# Mutations at a nanobody interface with Streptomyces HPr

A leucine near the start of a short helix lies at the centre of the site examined here on phosphocarrier protein HPr, from an unclassified Streptomyces. The site also takes in the loop leading into that helix and one face of a second helix. The binder is a 118-residue nanobody. All structures and binding effects described here are computed, and none is measured.

Target sequence: MPERHATVLCSQGLHARPAAAFARAAAETSHRITVRRTDGNPVSGSSTLMLMSLGLKEGEQVVLASDDETAGPALDHLAALLATELDGQ

Starting nanobody sequence: EVQLVESGGGLVQPGGSLRLSCAASDYTFSTRDMGWYRQAPGKGREFVAAITPTGRAYYADSVKGRFTISRDNSKNTVYLQMNSLRAEDTAVYYCAADGVGGVLEPYWGQGTQVTVSS

Backbone model:
Amino acid sequence: MPERHATVLCSQGLHARPAAAFARAAAETSHRITVRRTDGNPVSGSSTLMLMSLGLKEGEQVVLASDDETAGPALDHLAALLATELDGQ
Amino acid sequence: EVQLVESGGGLVQPGGSLRLSCAASDYTFSTRDMGWYRQAPGKGREFVAAITPTGRAYYADSVKGRFTISRDNSKNTVYLQMNSLRAEDTAVYYCAADGVGGVLEPYWGQGTQVTVSS
């Protein structure tokens, strides 16, 4: 099960707009993507509501994962998106 | 458009219980993640609980063991059973529904006031 560790760098955290942008990117990969806090339960990476439920603030760590062994490049892309404001485009 | 109407709020003493309901006007209710958030005066909106279409529930640490989220897809309704209420649970409680496909910003209800005071 591929995993990637990432840091949320959205300056106001993963609130509704950045969460929606991330959810769309995750859905577009066609892989099942999950997101969790390092000490938490996973939620769907393609659900804006569930992403917001994590309460992620700037600087907090997350784990991106998939049950698809081929998802490594998608996870890398999604990890890189978390290093942006996500509300730009 | 999804319209969400919360009910069941009120004044209750510490240690008491309330059950919140949220009726949705949406014909695709059974496919949506649903949730409850709350907002105390002067604070931001805080996650309380969420539930998937299949019934998997998630809770904020501050409410685990005291609150239970559930849903009845035949009635397009999500519930929040709140037990062992504390003063710090005082807030306006908002029902939330995920957008279409999960990728849009959530829909929100107007909120229902819960006040826990002796």

Numbering runs sequentially along each chain and follows no antibody scheme. Mutations are always in the binder. Each mutant is built on and compared with the reference, meaning the best design up to that point.

## 1. D98N/L104F

Both mutations fall in CDR3. Binder Asp98 hydrogen-bonds to target Ser47 and to the backbone of Leu49, and also lies against Leu49. Binder Leu104 hydrogen-bonds through its backbone to target Thr48.

The mutant is predicted to bind better and becomes the reference. Asn98 keeps the aspartate's contacts and adds a hydrogen bond to the target's Thr48 backbone. Phe104 retains its backbone bond and lays its ring across target Ala20, Ala23, Arg24 and Ala27, while binder Gly102 loses its bonds to Thr48. Alanines leave a shallow, nonpolar helix face that plausibly suits a flat ring, but this pair alone cannot show which mutation is responsible.

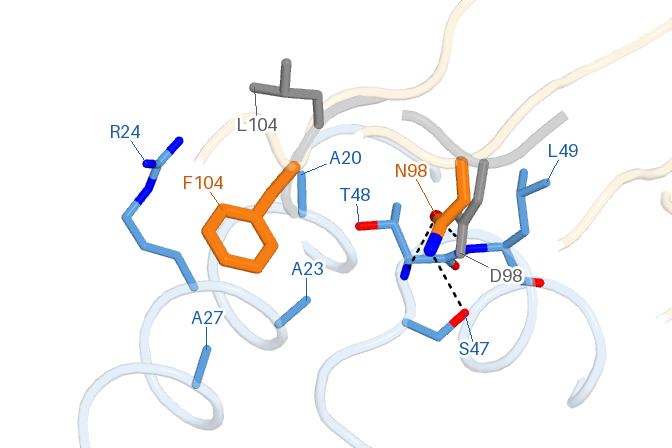
L104F and D98N beside target Ala20, Ala23, Arg24, Ala27 and Ser47 to Leu49, with old side chains in gray, new ones in orange and target residues in blue. Throughout, dashed lines are the polar contacts of just the one model drawn; the description keeps to bonds found in a majority of the models.

## 2. G35R/F104N

Binder Gly35, in CDR1, only grazes target Leu49, whereas Phe104 covers the alanine-rich helix face.

Predicted binding is far worse, and the reference stands. The mutant cannot be placed reliably on the target, so its contacts are unknown. Arginine may crowd Leu49, and asparagine may be too small and polar for the helix face, but the two effects cannot be separated.

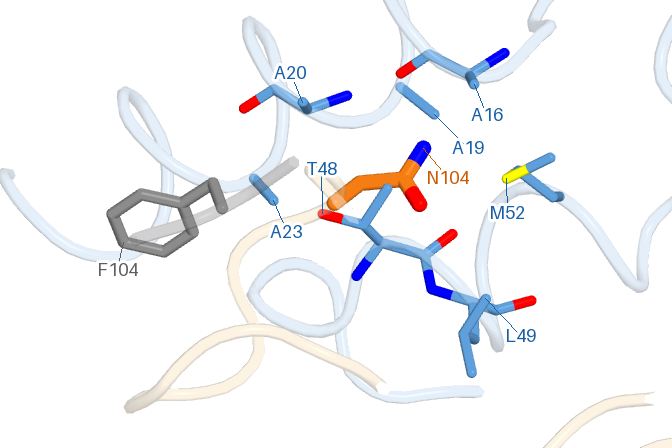
F104N laid onto the reference pose, near target Ala16, Ala19, Ala20, Ala23, Thr48, Leu49 and Met52.

## 3. P106V

Pro106, late in the binder's CDR3, rests against target Thr48 and Leu49.

With valine here the nanobody is predicted to bind better, and the mutation is carried forward. Val106 touches the same two residues, while binder Tyr37 loses a hydrogen bond to the Leu49 backbone and binder Ala96 loses touch with that leucine. These contacts do not explain the gain. Valine may offer a similarly compact nonpolar surface without proline's constraint on the backbone.

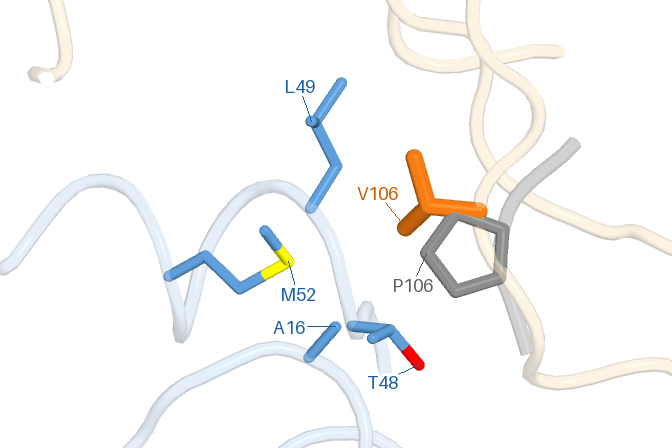
P106V with target Ala16, Thr48, Leu49 and Met52.

## 4. Y58E

Binder Tyr58, in CDR2, hydrogen-bonds to the backbone of target Pro42 and lies against Val43 and Met50.

Predicted binding is essentially unchanged, so the reference keeps its tyrosine. Glu58 contacts only target Met50. However, binder Arg56 takes over the bond to Pro42 and binder Thr52 gains contact with Met50, which may make up for the missing ring.

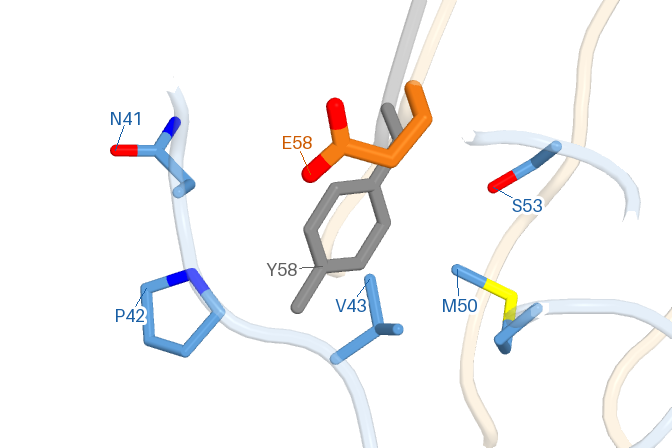
Y58E with target Asn41, Pro42, Val43, Met50 and Ser53.

## 5. D33F

In CDR1, binder Asp33 hydrogen-bonds to target Ser47 and sits against Met50.

The mutant is predicted to bind far worse and is dropped. Phe33 touches target Ser47, Leu49 and Met50 but cannot form the hydrogen bond, and binder Ala50 loses contact with target Met50. A new salt bridge between binder Glu105 and target Arg24 does not rescue the design. The likely cost is a bulky nonpolar ring where the serine hydroxyl previously had a polar partner.

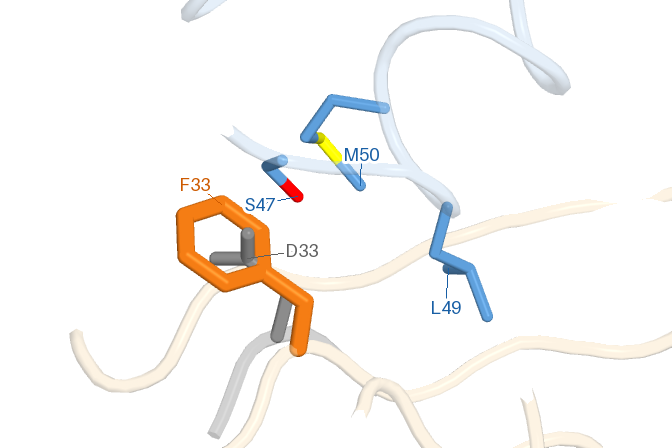
D33F with target Ser47, Leu49 and Met50.

## 6. F104L

This mutation restores the starting leucine in place of binder Phe104, whose ring spans target Ala20, Ala23, Arg24 and Ala27.

The reversion is predicted to bind worse, and phenylalanine stays. Leu104 keeps the backbone bond to target Thr48 and reaches Ala23 and Arg24, but misses the alanines at either end of the patch. Broader coverage of the helix therefore appears to matter. This comparison isolates a benefit of Phe104, although it leaves the contribution of D98N unresolved.

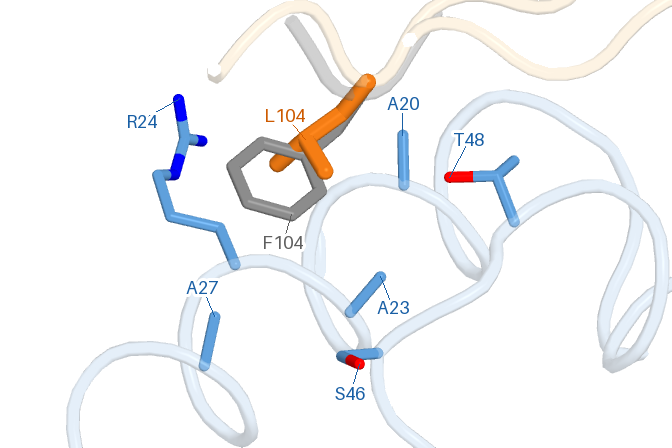
F104L with target Ala20, Ala23, Arg24, Ala27, Ser46 and Thr48.

## 7. Y58D/F104S

Two binder rings are exchanged for short polar side chains. Tyr58 contacts target Pro42, Val43 and Met50, and Phe104 covers the helix from Ala20 to Ala27.

The result is far worse predicted binding, and neither mutation is kept. Asp58 makes no lasting contact with the target. Ser104 keeps the backbone bond to Thr48 but touches only Ala20 on the helix face. Losing buried surface at both positions probably accounts for the drop, in unknown proportions.

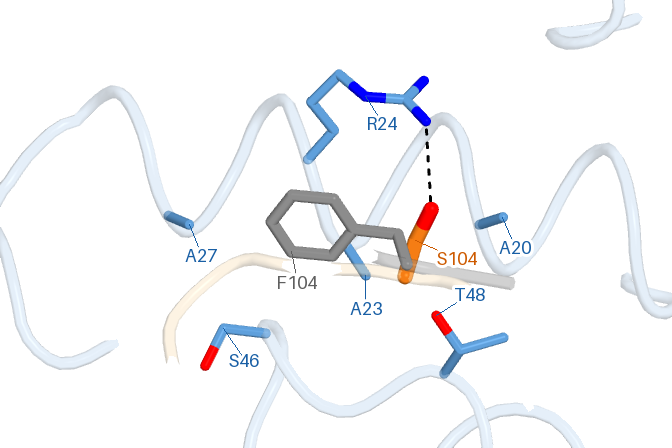
F104S with target Ala20, Ala23, Arg24, Ala27, Ser46 and Thr48.

## 8. V106L

Binder Val106, which sits against target Thr48 and Leu49, is lengthened by one carbon.

The leucine mutant is predicted to bind worse, leaving valine in the reference. Leu106 keeps both contacts and also reaches target Met52, and binder Glu105 pairs with target Arg24. Binder Tyr37, however, loses its contact with Leu49. The larger side chain may disturb the fit around that central leucine, so touching more residues need not be an advantage.

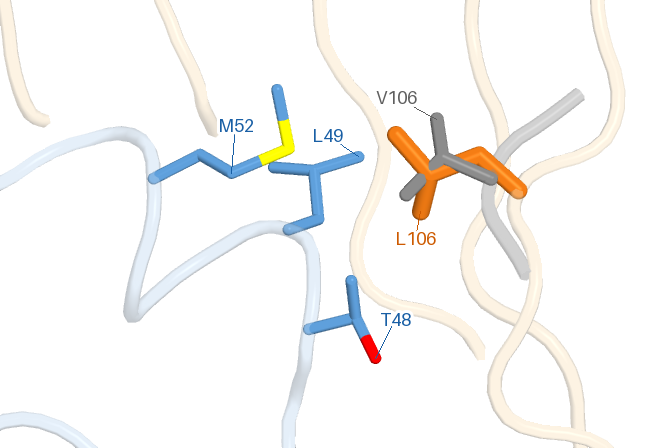
V106L with target Thr48, Leu49 and Met52.

## 9. Y58H/F104R

Histidine replaces binder Tyr58, the partner of target Pro42, Val43 and Met50. Arginine replaces binder Phe104 on the alanine-rich helix face.

This pair is predicted to bind worse and is set aside. His58 retains only the Met50 contact. Arg104 lies along target Ala20, Ala23 and Arg24, keeps the backbone bond to Thr48 and adds a hydrogen bond to the Ser46 backbone, but misses Ala27. Its positive charge next to Arg24 may be unfavorable, though the contacts lost at position 58 could also be responsible.

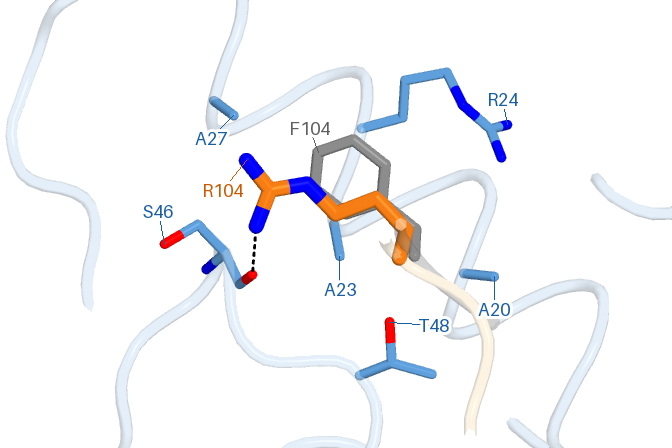
F104R with target Ala20, Ala23, Arg24, Ala27, Ser46 and Thr48.

## 10. Y58G

Glycine removes the side chain with which binder Tyr58 reaches target Pro42, Val43 and Met50.

Predicted binding worsens, and the reference is retained. Gly58 has no persistent contact with the target, and no neighbor picks up the lost interactions as happens with glutamate. The position seems to need a side chain long enough to reach the target, even if it is not aromatic.

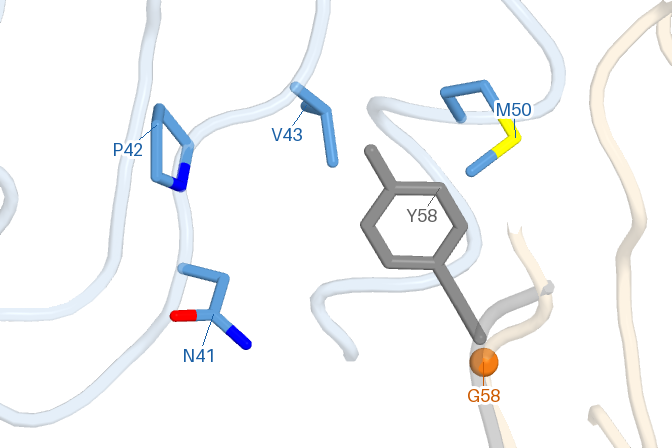
Y58G with target Asn41, Pro42, Val43 and Met50.

## 11. D33N

Binder Asp33, hydrogen-bonded to target Ser47 and in contact with Met50, is replaced by its neutral amide counterpart.

The mutant is predicted to bind worse and is not adopted. Asn33 keeps both interactions, and the salt bridge from binder Glu105 to target Arg24 appears again, so the contacts alone do not account for the loss. A charged carboxylate may accept a stronger hydrogen bond from the serine than an amide does. That would fit the larger penalty for phenylalanine, which offers no such bond.

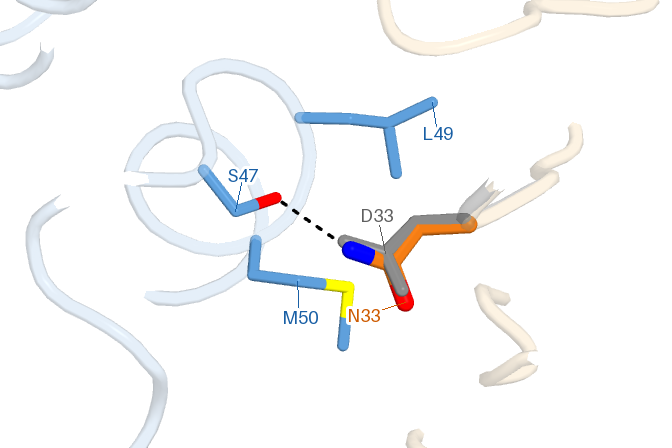
D33N with target Ser47, Leu49 and Met50.

## 12. N98T/F104L

Binder Asn98 hydrogen-bonds to target Ser47 and to the backbone of Thr48 and Leu49. It is mutated together with Phe104, the ring on the helix face.

The double mutant is predicted to bind far worse and is discarded. Thr98 only brushes those three target residues, and Leu104 again covers just Ala23 and Arg24. Because F104L alone costs less against the same reference, the extra loss points to N98T. Threonine is polar, but its hydroxyl probably lacks the reach and geometry to reproduce the amide's hydrogen bonds.

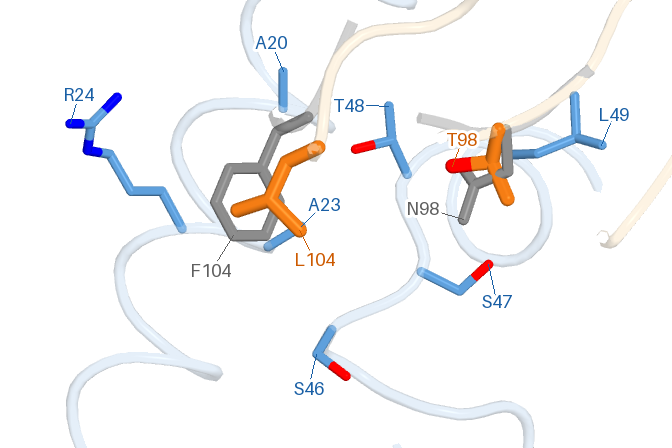
F104L and N98T with target Ala20, Ala23, Arg24 and Ser46 to Leu49.

## 13. Y58R

Arginine takes the place of binder Tyr58, which bonds to the target's Pro42 backbone and touches Val43 and Met50.

This mutant is predicted to bind better and becomes the reference. Arg58 stays against target Val43, gives up Pro42 and Met50, and forms a hydrogen bond to Ser53. Its long, flexible side chain apparently bridges the loop and the helix, offering a nonpolar stem to the valine and a polar tip to the serine. None of the other residues tried here makes that bond.

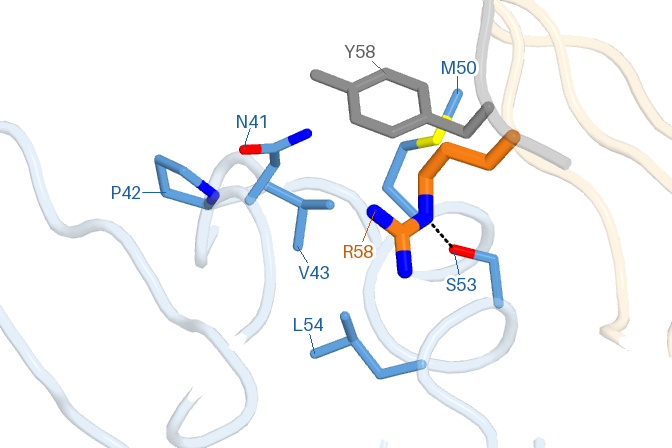
Y58R with target Asn41, Pro42, Val43, Met50, Ser53 and Leu54.

## 14. A50M

The binder's Ala50, in CDR2, sits against the target's Met50.

Methionine at this binder position gives worse predicted binding, so alanine remains. The new side chain touches target Leu49 and Ser53 as well as target Met50. The added contacts do not explain a loss, but a long side chain may crowd a space that a methyl group already fills adequately.

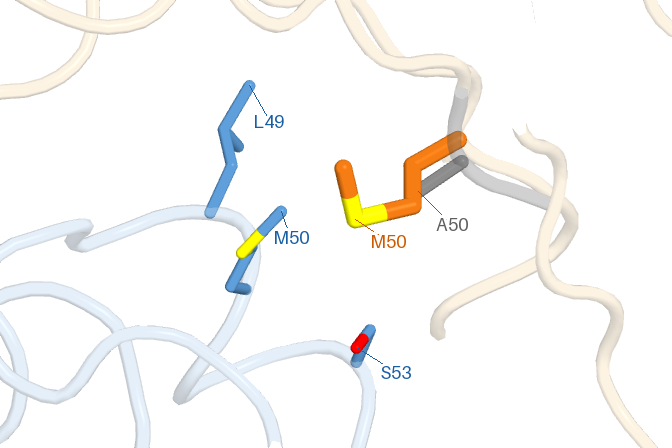
Binder mutation A50M with target Leu49, Met50 and Ser53.

## 15. D33I/G35N

Both mutations lie in CDR1, where binder Asp33 contacts target Ser47 and Met50, and Gly35 makes only glancing contact with Leu49.

The mutant is predicted to bind far worse, and the reference is unchanged. No dependable bound arrangement emerges from the modelling. Isoleucine cannot hydrogen-bond to Ser47 through its side chain, and asparagine adds polar bulk beside Leu49, so either or both could be at fault.

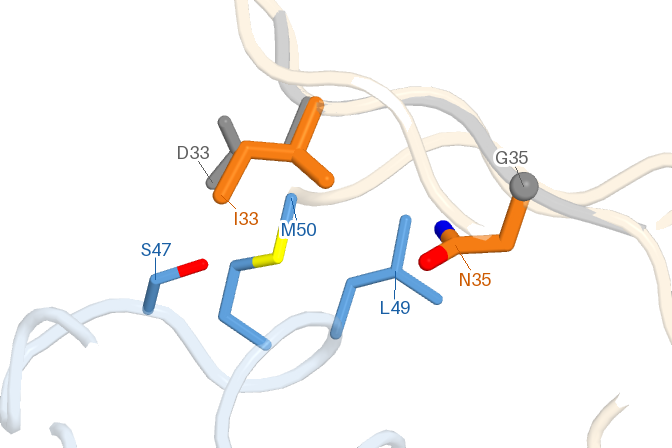
D33I and G35N laid onto the reference pose, near target Ser47, Leu49 and Met50.

## 16. G35L

Binder Gly35, at the fringe of contact with target Leu49, receives a nonpolar side chain.

Binding is predicted to be far worse, and glycine is retained. Leu35 does lie against target Leu49, a pairing that looks chemically suitable. A likely explanation is that the absence of a side chain at position 35 leaves room for the target's leucine. The two double mutants with arginine or asparagine here are consistent with this, although neither isolates the position.

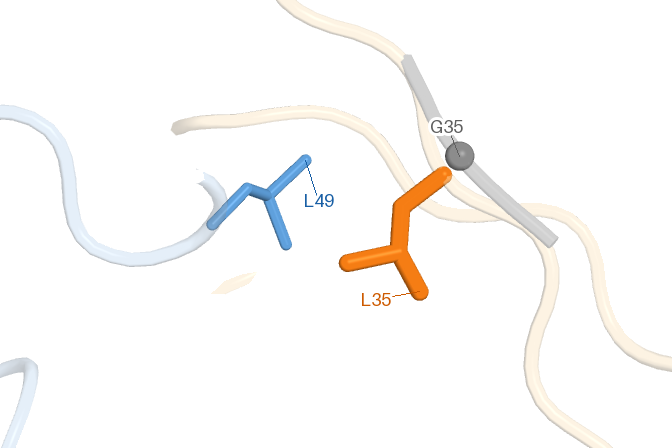
G35L with target Leu49.

## The best design

Mutant 13 is the best overall, carrying Y58R/D98N/L104F/P106V relative to the start. It is predicted to bind far better than the starting nanobody, and its interface is modelled with confidence.

Final nanobody sequence: EVQLVESGGGLVQPGGSLRLSCAASDYTFSTRDMGWYRQAPGKGREFVAAITPTGRARYADSVKGRFTISRDNSKNTVYLQMNSLRAEDTAVYYCAANGVGGVFEVYWGQGTQVTVSS

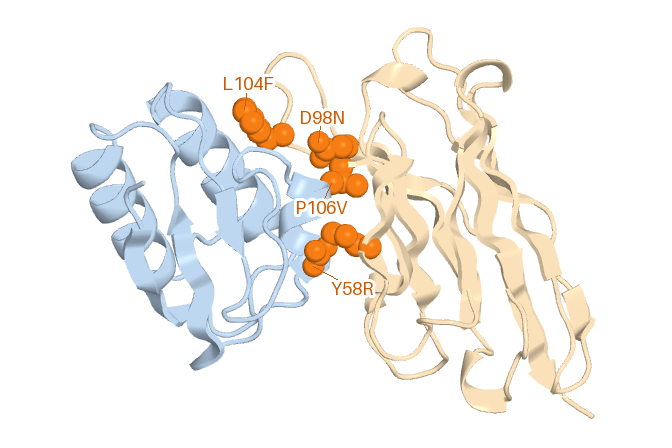
The whole final complex, with the target in pale blue, the binder in pale orange and the side chains that differ from the start as orange spheres.

## What the predictions favor on HPr

The polar core of the interface is target Ser47 and the backbone of Thr48 and Leu49. The predictions favor aspartate at binder position 33 to pair with the serine, and asparagine at 98 to bond with all three. Asparagine appears preferable to threonine at 98, while its advantage over aspartate is not tested alone.

Around target Leu49 and Met50, the predictions favor leaving room, with glycine at binder position 35, alanine at 50 and a compact valine at 106. Framework residues complete this surface, with binder Tyr37 against target Leu49 and Met52, Trp108 against Met52, and Phe47 against Ser53. Their requirements are untested.

Larger side chains are favored at the flanks. Phenylalanine at binder position 104 covers target Ala20, Ala23, Arg24 and Ala27 while its backbone bonds to Thr48. Arginine at 58 reaches from target Val43 to Ser53.

The predictions argue against adding bulk at binder positions 35, 50 and 106, removing the carboxylate at 33, shrinking the ring at 104 or stripping the side chain from 58. Extra contacts alone are a poor guide, since several mutants gain them, some even a salt bridge to target Arg24, and are still predicted to bind worse.